The target is UPF0735 ACT domain-containing protein DIC19_01270, from an Erysipelotrichaceae bacterium.

Target sequence: MKPEFLIIHQKLIPETYLKVIEARELVQTRQVKDISEACKRLNLSRSSYYKYKDLVFRPDENKMTRKAILTFLLDHQQGVLSEVLGFIARTNANVLTLNQNTPIRNIASVILMLDILDMQVSLDQLLEDLKHCKGVNAIQLLDLE

Starting minibinder: SPPSARLFLFDNKKEAIEFLEKFLKKAKKSGADKDLIENLEKALKIVKKMKDNGKILIIIIFN

This is the structural model for those sequences.
Amino acid sequence: MKPEFLIIHQKLIPETYLKVIEARELVQTRQVKDISEACKRLNLSRSSYYKYKDLVFRPDENKMTRKAILTFLLDHQQGVLSEVLGFIARTNANVLTLNQNTPIRNIASVILMLDILDMQVSLDQLLEDLKHCKGVNAIQLLDLE
Amino acid sequence: SPPSARLFLFDNKKEAIEFLEKFLKKAKKSGADKDLIENLEKALKIVKKMKDNGKILIIIIFN
């Protein structure tokens, strides 16, 4: 994965992006009660806000991650989860959260959130490889942010 | 995989430089792809050479 960087001078920055940042800040600093009021104050459509709210950031908002949420089922076998985590680590992805439910009939469900910003393989390739891990079933991508 | 983008708004050159330097440091420590490191270094050079100290938008495109 090799991100490309575009650098845009102030003269070319769309006003909509500035308004999305301002709207978020108004809510966070409690200058308005909700995002609807922020949008009204800034003459920003709700649709534009929601279109860009997860794309446009200030640098301190810690958006230098790309998150994937995976779910899968584990058979009751020693070391299955460890093997999955070892495989993920070898791709240079980082586990952000891991939730494993109490097993029912020796099958546990897992929800795994990954930071894949620096991952050395495509997400499709990761999913395909995990399908072949022994004891891993029903792997799905729930979300990609 | 479809491309995605993140847009970062900086108030000035200093903030953009600090962000890119922090990102470059993280990428080098994690053993990131040579092309990512190269693109970060190119972006940093461009920002450092900008004469205007106004707002800067950096778009990062993940392919």
């Amino acid at each position: 994965m090799k991100p490309e960087f575009l650098i845009i001078h102030q003269k070319l920055i769309p006003e909509t992006y500035l308004k999305v940042i301002e709207a978020r800040e108004l809510v966070q600093t409690r200058q308005v009660k909700d995002i609807s009021e922020a949008c009204k104050r800034l003459n920003l459509s709700r649709s534009s806000y929601y279109k860009y709210k997860d794309l446009v950031f200030r640098p301190d908002e810690n958006k230098m991650t790309r998150k994937a949420i995976l779910t899968f089922l584990l058979d009751h076998q020693q070391g299955v989860l460890s093997e999955v985590l070892g495989f993920i680590a070898r791709t240079n992805a980082n586990v952000l959260t891991l939730n494993q439910n109490t097993p029912i009939r020796n099958i546990a469900s897992v929800i795994l959130m990954l930071d894949i910003l620096d991952m050395q393989v495509s997400l499709d390739q990761l999913l395909e490889d995990l399908k072949h891990c022994k004891g891993v079933n029903a792997i799905q991508l729930l979300d990609l942010e | 995989s479809p491309p995605s983008a993140r847009l970062f708004l900086f108030d000035n050159k200093k903030e953009a430089i600090e962000f890119l330097e922090k990102f470059l440091k993280k990428a080098k420590k994690s053993g990131a792809d040579k092309d990512l490191i190269e693109n970060l270094e190119k972006a940093l050079k461009i920002v450092k050479k900008m004469k205007d100290n106004g707002k800067i938008l950096i778009i990062i495109i993940f392919n």

All structures here, and all verdicts on whether a mutation strengthens, weakens or preserves binding, come from computation rather than experiment.

## Mutant 1: R6M, F10P, I58K

The binder's Arg6 lies against target Phe57 and hydrogen-bonds to the Glu145 backbone, its Phe10 rests on target Pro59, and its Ile58 grazes target Phe5, Leu6 and Ile7. The predicted effect is negative, so the starting design remains the incumbent. The mutant cannot be placed reliably, perhaps because proline disturbs the first strand or lysine brings charge near hydrophobic residues.

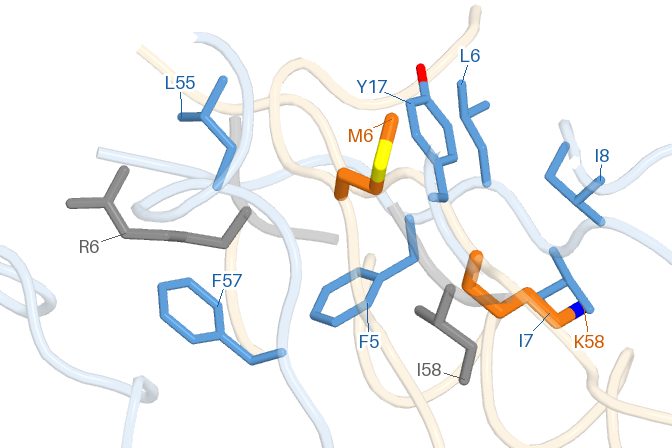
R6M and I58K, overlaid on the earlier pose near target Phe57 and Ile7, with old side chains gray, new ones orange and target residues blue. These views use one predicted model apiece and draw its polar contacts as dashes; some don't hold up in repeat predictions, and the text doesn't count them.

## Mutant 2: K26R, S30R, K55R

The binder's Lys26 only brushes target Met64, as its Ser30 does target Asn92 and Asp118; its Lys55 hydrogen-bonds through the backbone to target Gln10. These mutations are predicted to stabilize the complex greatly, and the mutant becomes the incumbent.

Arg26 now hydrogen-bonds to the target backbone at Glu61 and Met64. Arg30 contacts target Asp118 and makes a backbone hydrogen bond with Asn92, while Arg55 additionally reaches target Leu18. The binder's Glu15 also gains a salt bridge to target Arg58. Arginine's reach and multiple hydrogen-bond donors plausibly suit these peripheral sites, though no single mutation can be credited.

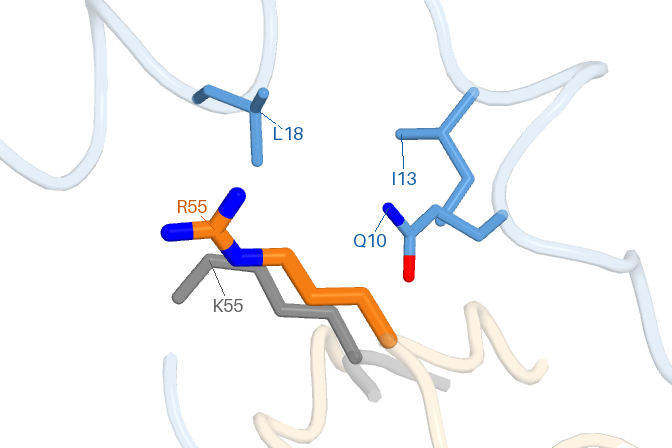
K55R beside target Gln10, Ile13 and Leu18.

## Mutant 3: S4E, R55Q, F62M

The binder's Ser4 hydrogen-bonds to target Arg66, its Arg55 touches target Gln10 and Leu18, and its Phe62 meets target Pro3 and Arg66. This set is predicted to be very harmful. No dependable complex emerges, though a shorter side chain at 55 and a lost ring at 62 could both reduce packing.

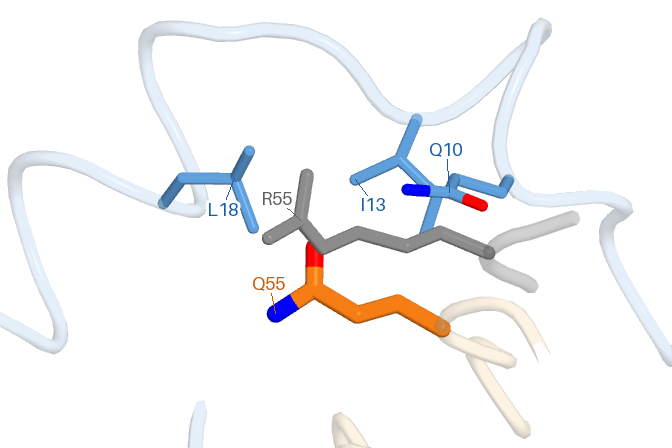
R55Q with target Gln10, Ile13 and Leu18.

## Mutant 4: R26K, N39D, M50V

The binder's Arg26 bonds to the target backbone at Glu61 and Met64, its Asn39 to that of Pro3, and its Met50 covers target Ile7 and His9. The complex is predicted to be strongly destabilized, leaving its geometry uncertain. Lysine at 26 was compatible with the starting complex, so reversion alone seems an incomplete explanation; aspartate at 39 also lacks asparagine's side-chain donor.

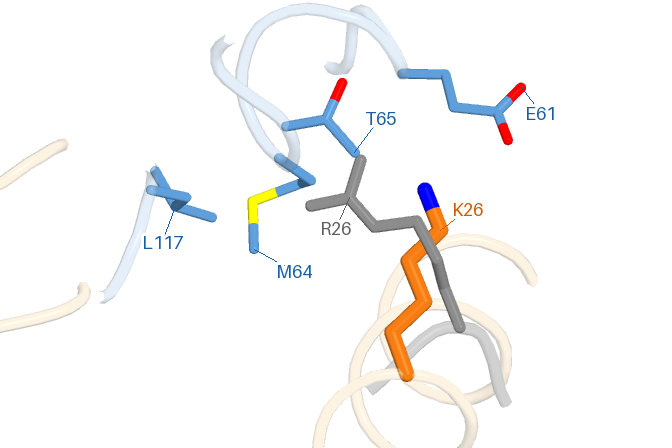
R26K near target Glu61 and Met64.

## Mutant 5: F8Y, A32P, I58V

The binder's Phe8 sits among target Phe57, Pro59 and Lys63, its Ala32 against target Asp118, and its Ile58 against target Ile7. The predicted effect is strongly negative. With no trustworthy model, the added hydroxyl, stiffened loop and trimmed strand residue all remain suspects.

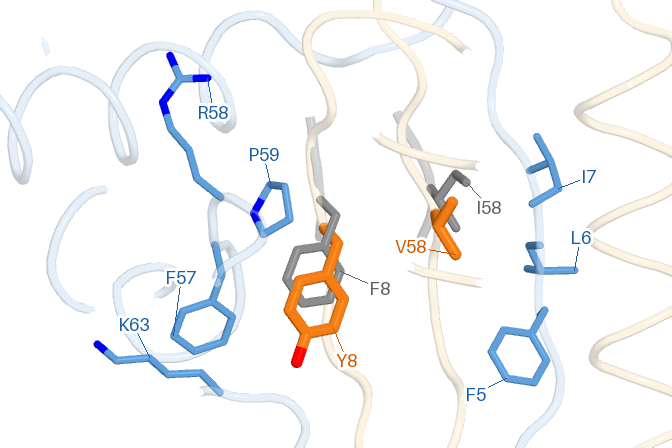
F8Y and I58V with target Phe57, Pro59, Lys63 and Ile7.

## Mutant 6: L7M, L40I, N63H

The binder's Leu7 contacts target Tyr17, Leu55 and Val56, pairing its backbone with Leu55 and Phe57. Its Leu40 touches target Phe5, and its terminal Asn63 skims target Met1 and Glu4. The combination is predicted to be helpful and becomes the incumbent.

Met7 and Ile40 keep their predecessors' partners, whereas His63 settles against target Met1 and Glu4, hydrogen-bonding to the latter. Binder Phe62 also picks up target Leu117. Better anchoring of the binder's end is a plausible explanation, although histidine is never tested alone.

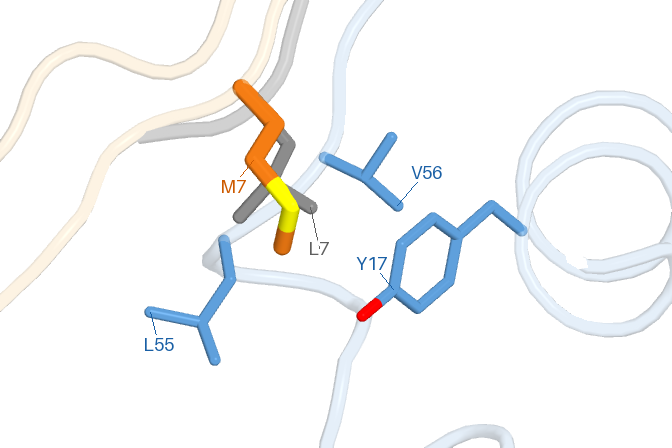
L7M against target Tyr17, Leu55 and Val56.

## Mutant 7: M7P, D11V, F62H

The binder's Met7 pairs with the target strand at Leu55 and Phe57, its Asp11 forms a salt bridge with target Arg58, and its Phe62 touches target Pro3, Arg66 and Leu117. These mutations are predicted to destabilize the complex severely, and no reliable placement is found. Proline lacks the backbone NH used in strand pairing and valine cannot form a salt bridge, so either could contribute.

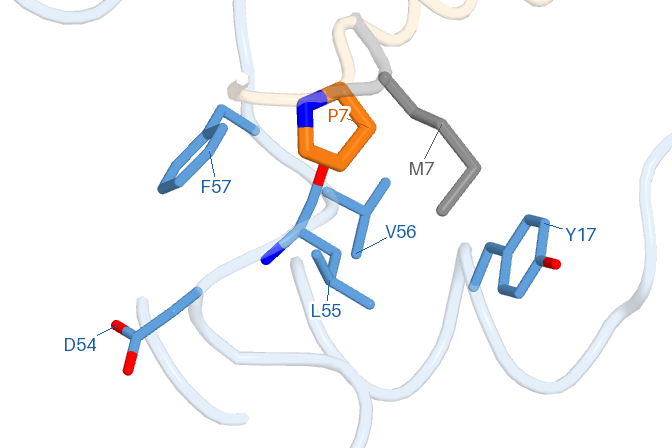
M7P overlaid on the earlier pose, near target Tyr17, Leu55 and Phe57.

## Mutant 8: R6A, N39Q, L57Q

The binder's Arg6 now bonds to the target backbone at Lys63 and Thr65, and its Asn39 at Pro3. Its Leu57 nestles among target Ile8, Ile13 and Tyr17. A large negative effect is predicted. The binding mode is unresolved, but alanine gives up arginine's hydrogen-bond donors, and a polar amide probably suits the greasy site around 57 poorly.

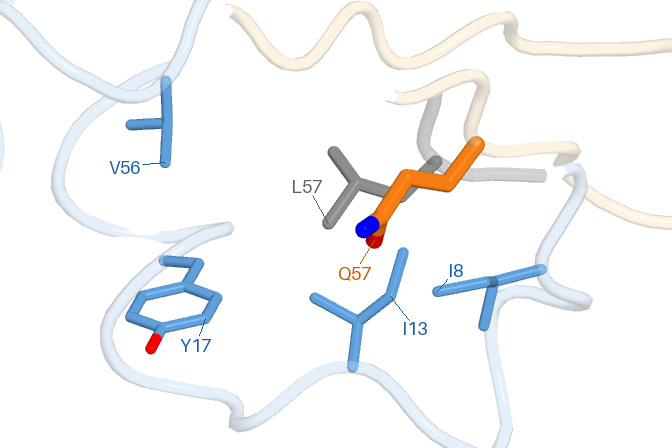
L57Q among target Ile8, Ile13 and Tyr17.

## Mutant 9: A5E, D11M, D33K

The binder's Ala5 hardly reaches target Leu55, its Asp11 pairs with target Arg58, and its Asp33 lies beside target Lys2. The changes are predicted to be very harmful, yielding no convincing complex. Electrostatics may matter, since one acid near a target base is neutralized and another reversed.

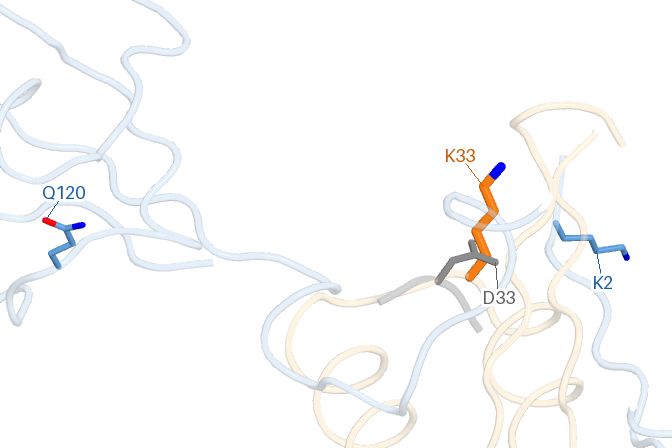
D33K near target Lys2 and Gln120.

## Mutant 10: I40Y, I60K, F62A

The binder's Ile40 and Ile60 both touch target Phe5, while its Phe62 meets target Pro3, Arg66 and Leu117. The mutant is predicted to destabilize the complex.

Tyr40 gains a hydrogen bond to target Asp118, and Lys60 forms salt bridges with target Glu4 and Asp118. However, Ala62 has no consistent partner, binder Phe23 leaves target Phe5, and binder Arg6 comes close to the like-charged target Arg66. The new polar contacts apparently fail to repay these costs.

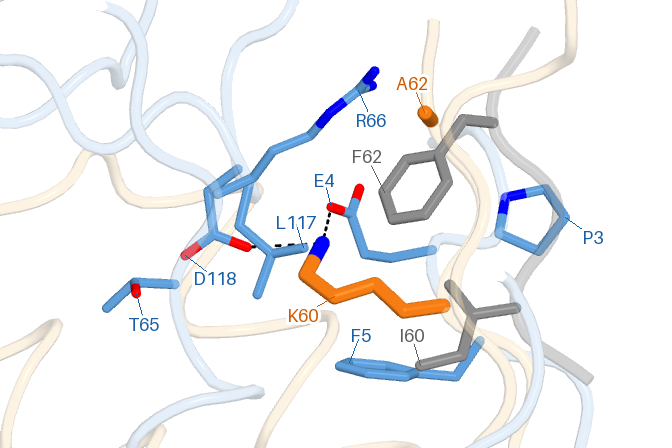
I60K and F62A with target Pro3, Glu4, Phe5, Leu117 and Asp118.

## Mutant 11: E15P, V47L, D52I

The binder's Glu15 forms a salt bridge with target Arg58, its Val47 touches target Ile7, and its Asp52 hydrogen-bonds to target His9. Together the mutations are predicted to be harmful. Leu47 and Ile52 still touch the same partners, but the His9 hydrogen bond disappears and Pro15 makes no lasting contact. Losing both acidic interactions is a likely cause.

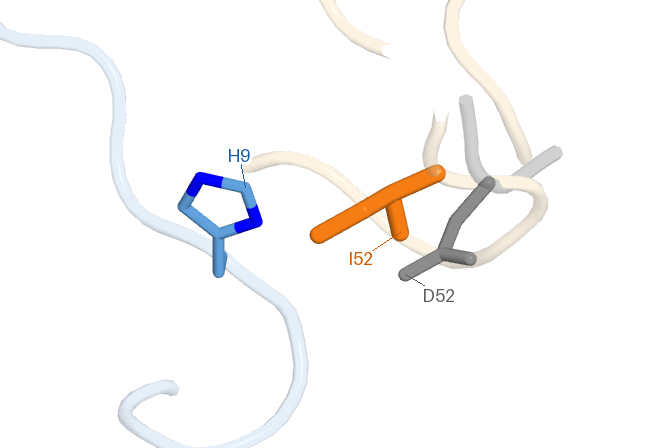
D52I beside target His9.

## Mutant 12: A32I, I46L, L57F

The binder's Ala32 contacts target Asp118, its Ile46 target Ile7, and its Leu57 target Ile8, Ile13 and Tyr17. The predicted effect is sharply negative. All three replacements are hydrophobic, so shape may be the problem, but the model is too uncertain to locate any clash.

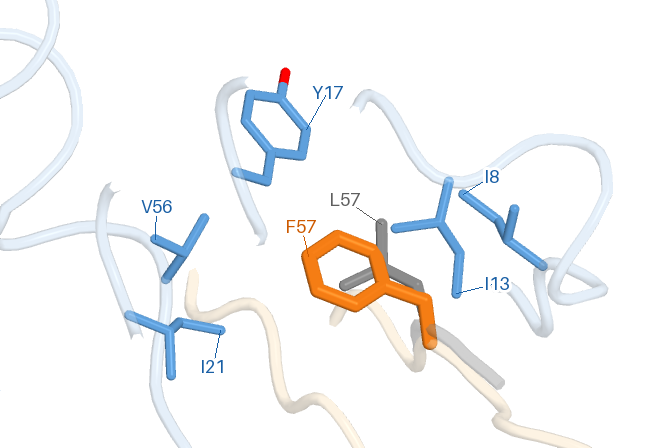
L57F with target Ile8, Ile13, Tyr17 and Val56.

## Mutant 13: D11Q, A32F, I46V

The binder's Asp11 pairs with target Arg58, while its Ala32 and Ile46 touch target Asp118 and Ile7, respectively. Marked destabilization is predicted.

Gln11 stays beside target Arg58 without the salt bridge, and Val46 retains its partner. Phe32 additionally reaches target Leu117, but the loop's contacts shift: binder Arg30 and Gly31 lose their backbone bonds with target Asn92, and Arg30 trades target Asp118 for Asp115. Bulk at 32 and lost charge at 11 may both count.

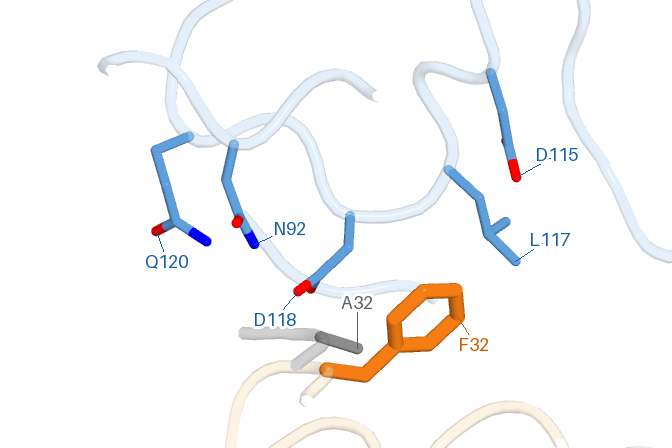
A32F near target Asn92, Leu117 and Asp118.

## Mutant 14: D52H, L57F, I61R

The binder's Asp52 bonds to target His9, its Leu57 pairs with target Ile8, and its Ile61 pairs with target Glu4 while touching Leu6. This mutant is predicted to be very harmful.

His52 keeps the hydrogen bond, Phe57 adds target Val56, and Arg61 adds a salt bridge to target Glu4. Binder Leu9 loses target Ile13 and binder Leu36 loses target Phe5, but the contacts do not readily explain so large a decline.

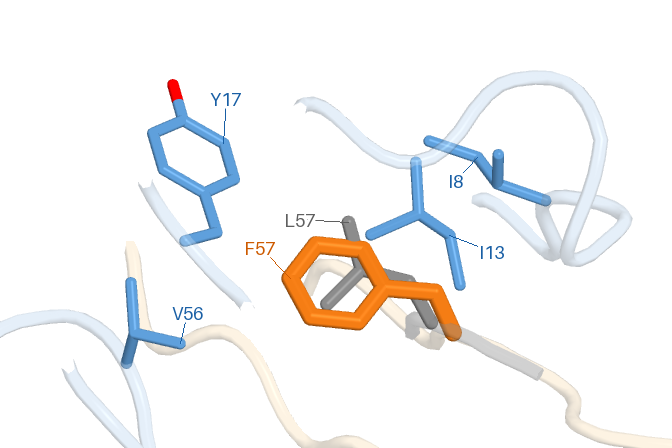
L57F among target Ile8, Ile13, Tyr17 and Val56.

## Mutant 15: M7I, A43T, R55P

The binder's Met7 contacts target Tyr17, Leu55 and Val56, its Ala43 target Phe5, and its Arg55 target Gln10 and Leu18. The predicted effect is large and negative.

Ile7 keeps the same partners and Thr43 adds target Ile7, yet binder Val47 and Ile58 lose that residue. Pro55 gives up target Leu18 and part of the hydrogen bonding to Gln10. A weakened loop anchor and disturbed packing may be responsible.

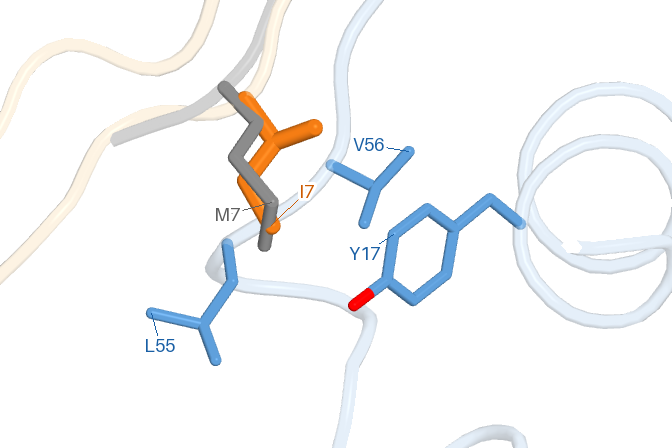
M7I against target Tyr17, Leu55 and Val56.

## Mutant 16: L9R, F10A, G54Q

The binder's Leu9 fits among target Ile13, Leu18 and Ile21, its Phe10 rests on target Pro59, and its Gly54 just brushes target Gln10. The mutations are predicted to destabilize the complex greatly, and no credible arrangement results. Putting arginine into a hydrophobic site while removing the neighboring ring probably undermines the first strand's grip.

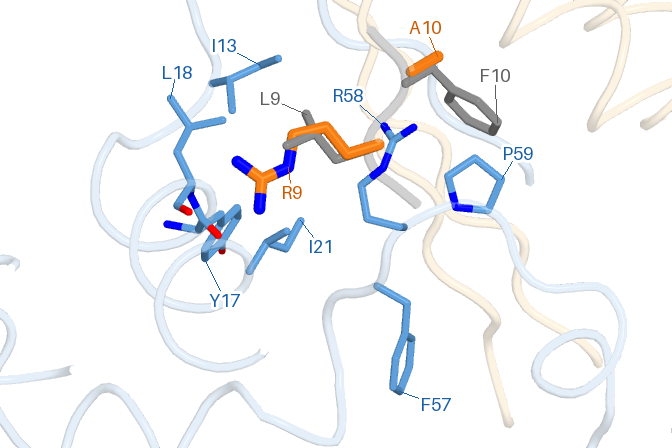
L9R and F10A overlaid on the earlier pose, with target Ile13, Leu18, Ile21 and Pro59.

## What the target wants

The best design is mutant 6, carrying K26R, S30R, K55R, L7M, L40I and N63H. Its interface is modelled with confidence, and it is predicted to be far more stable in complex than the start.

Final sequence: SPPSARMFLFDNKKEAIEFLEKFLKRAKKRGADKDLIENIEKALKIVKKMKDNGRILIIIIFH

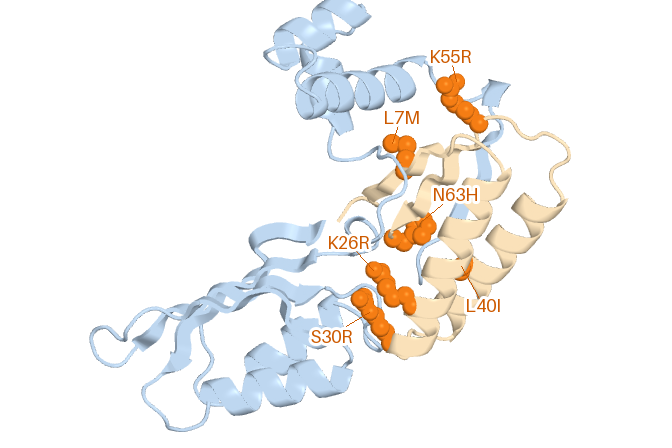
The final complex, with the target pale blue, the binder pale orange and side chains changed from the start as orange spheres.

The predictions favor two binder strands that pair with the target backbone: positions 7 and 9 with target Leu55 and Phe57, and positions 57, 59 and 61 with target Ile8, Leu6 and Glu4. Hydrophobic side chains accompany this pairing, with methionine or leucine at 7, leucine at 9 and 57, and phenylalanine at 8, 10 and 62. Binder Phe23 and the second helix add nonpolar cover over target Phe5 and Ile7.

Around this core, the predictions favor arginines at binder positions 6, 26, 30 and 55, acids at 11 and 15 facing target Arg58, Asn39 for the target's Pro3 backbone, Asp52 for target His9, and histidine at 63 for target Glu4.

They disfavor proline in the first strand, charge in hydrophobic sites, bulk at 32, and loss of Asp11 or Phe62. Because mutations always come in groups, each preference is an inference, and extra salt bridges alone do not guarantee stronger predicted binding.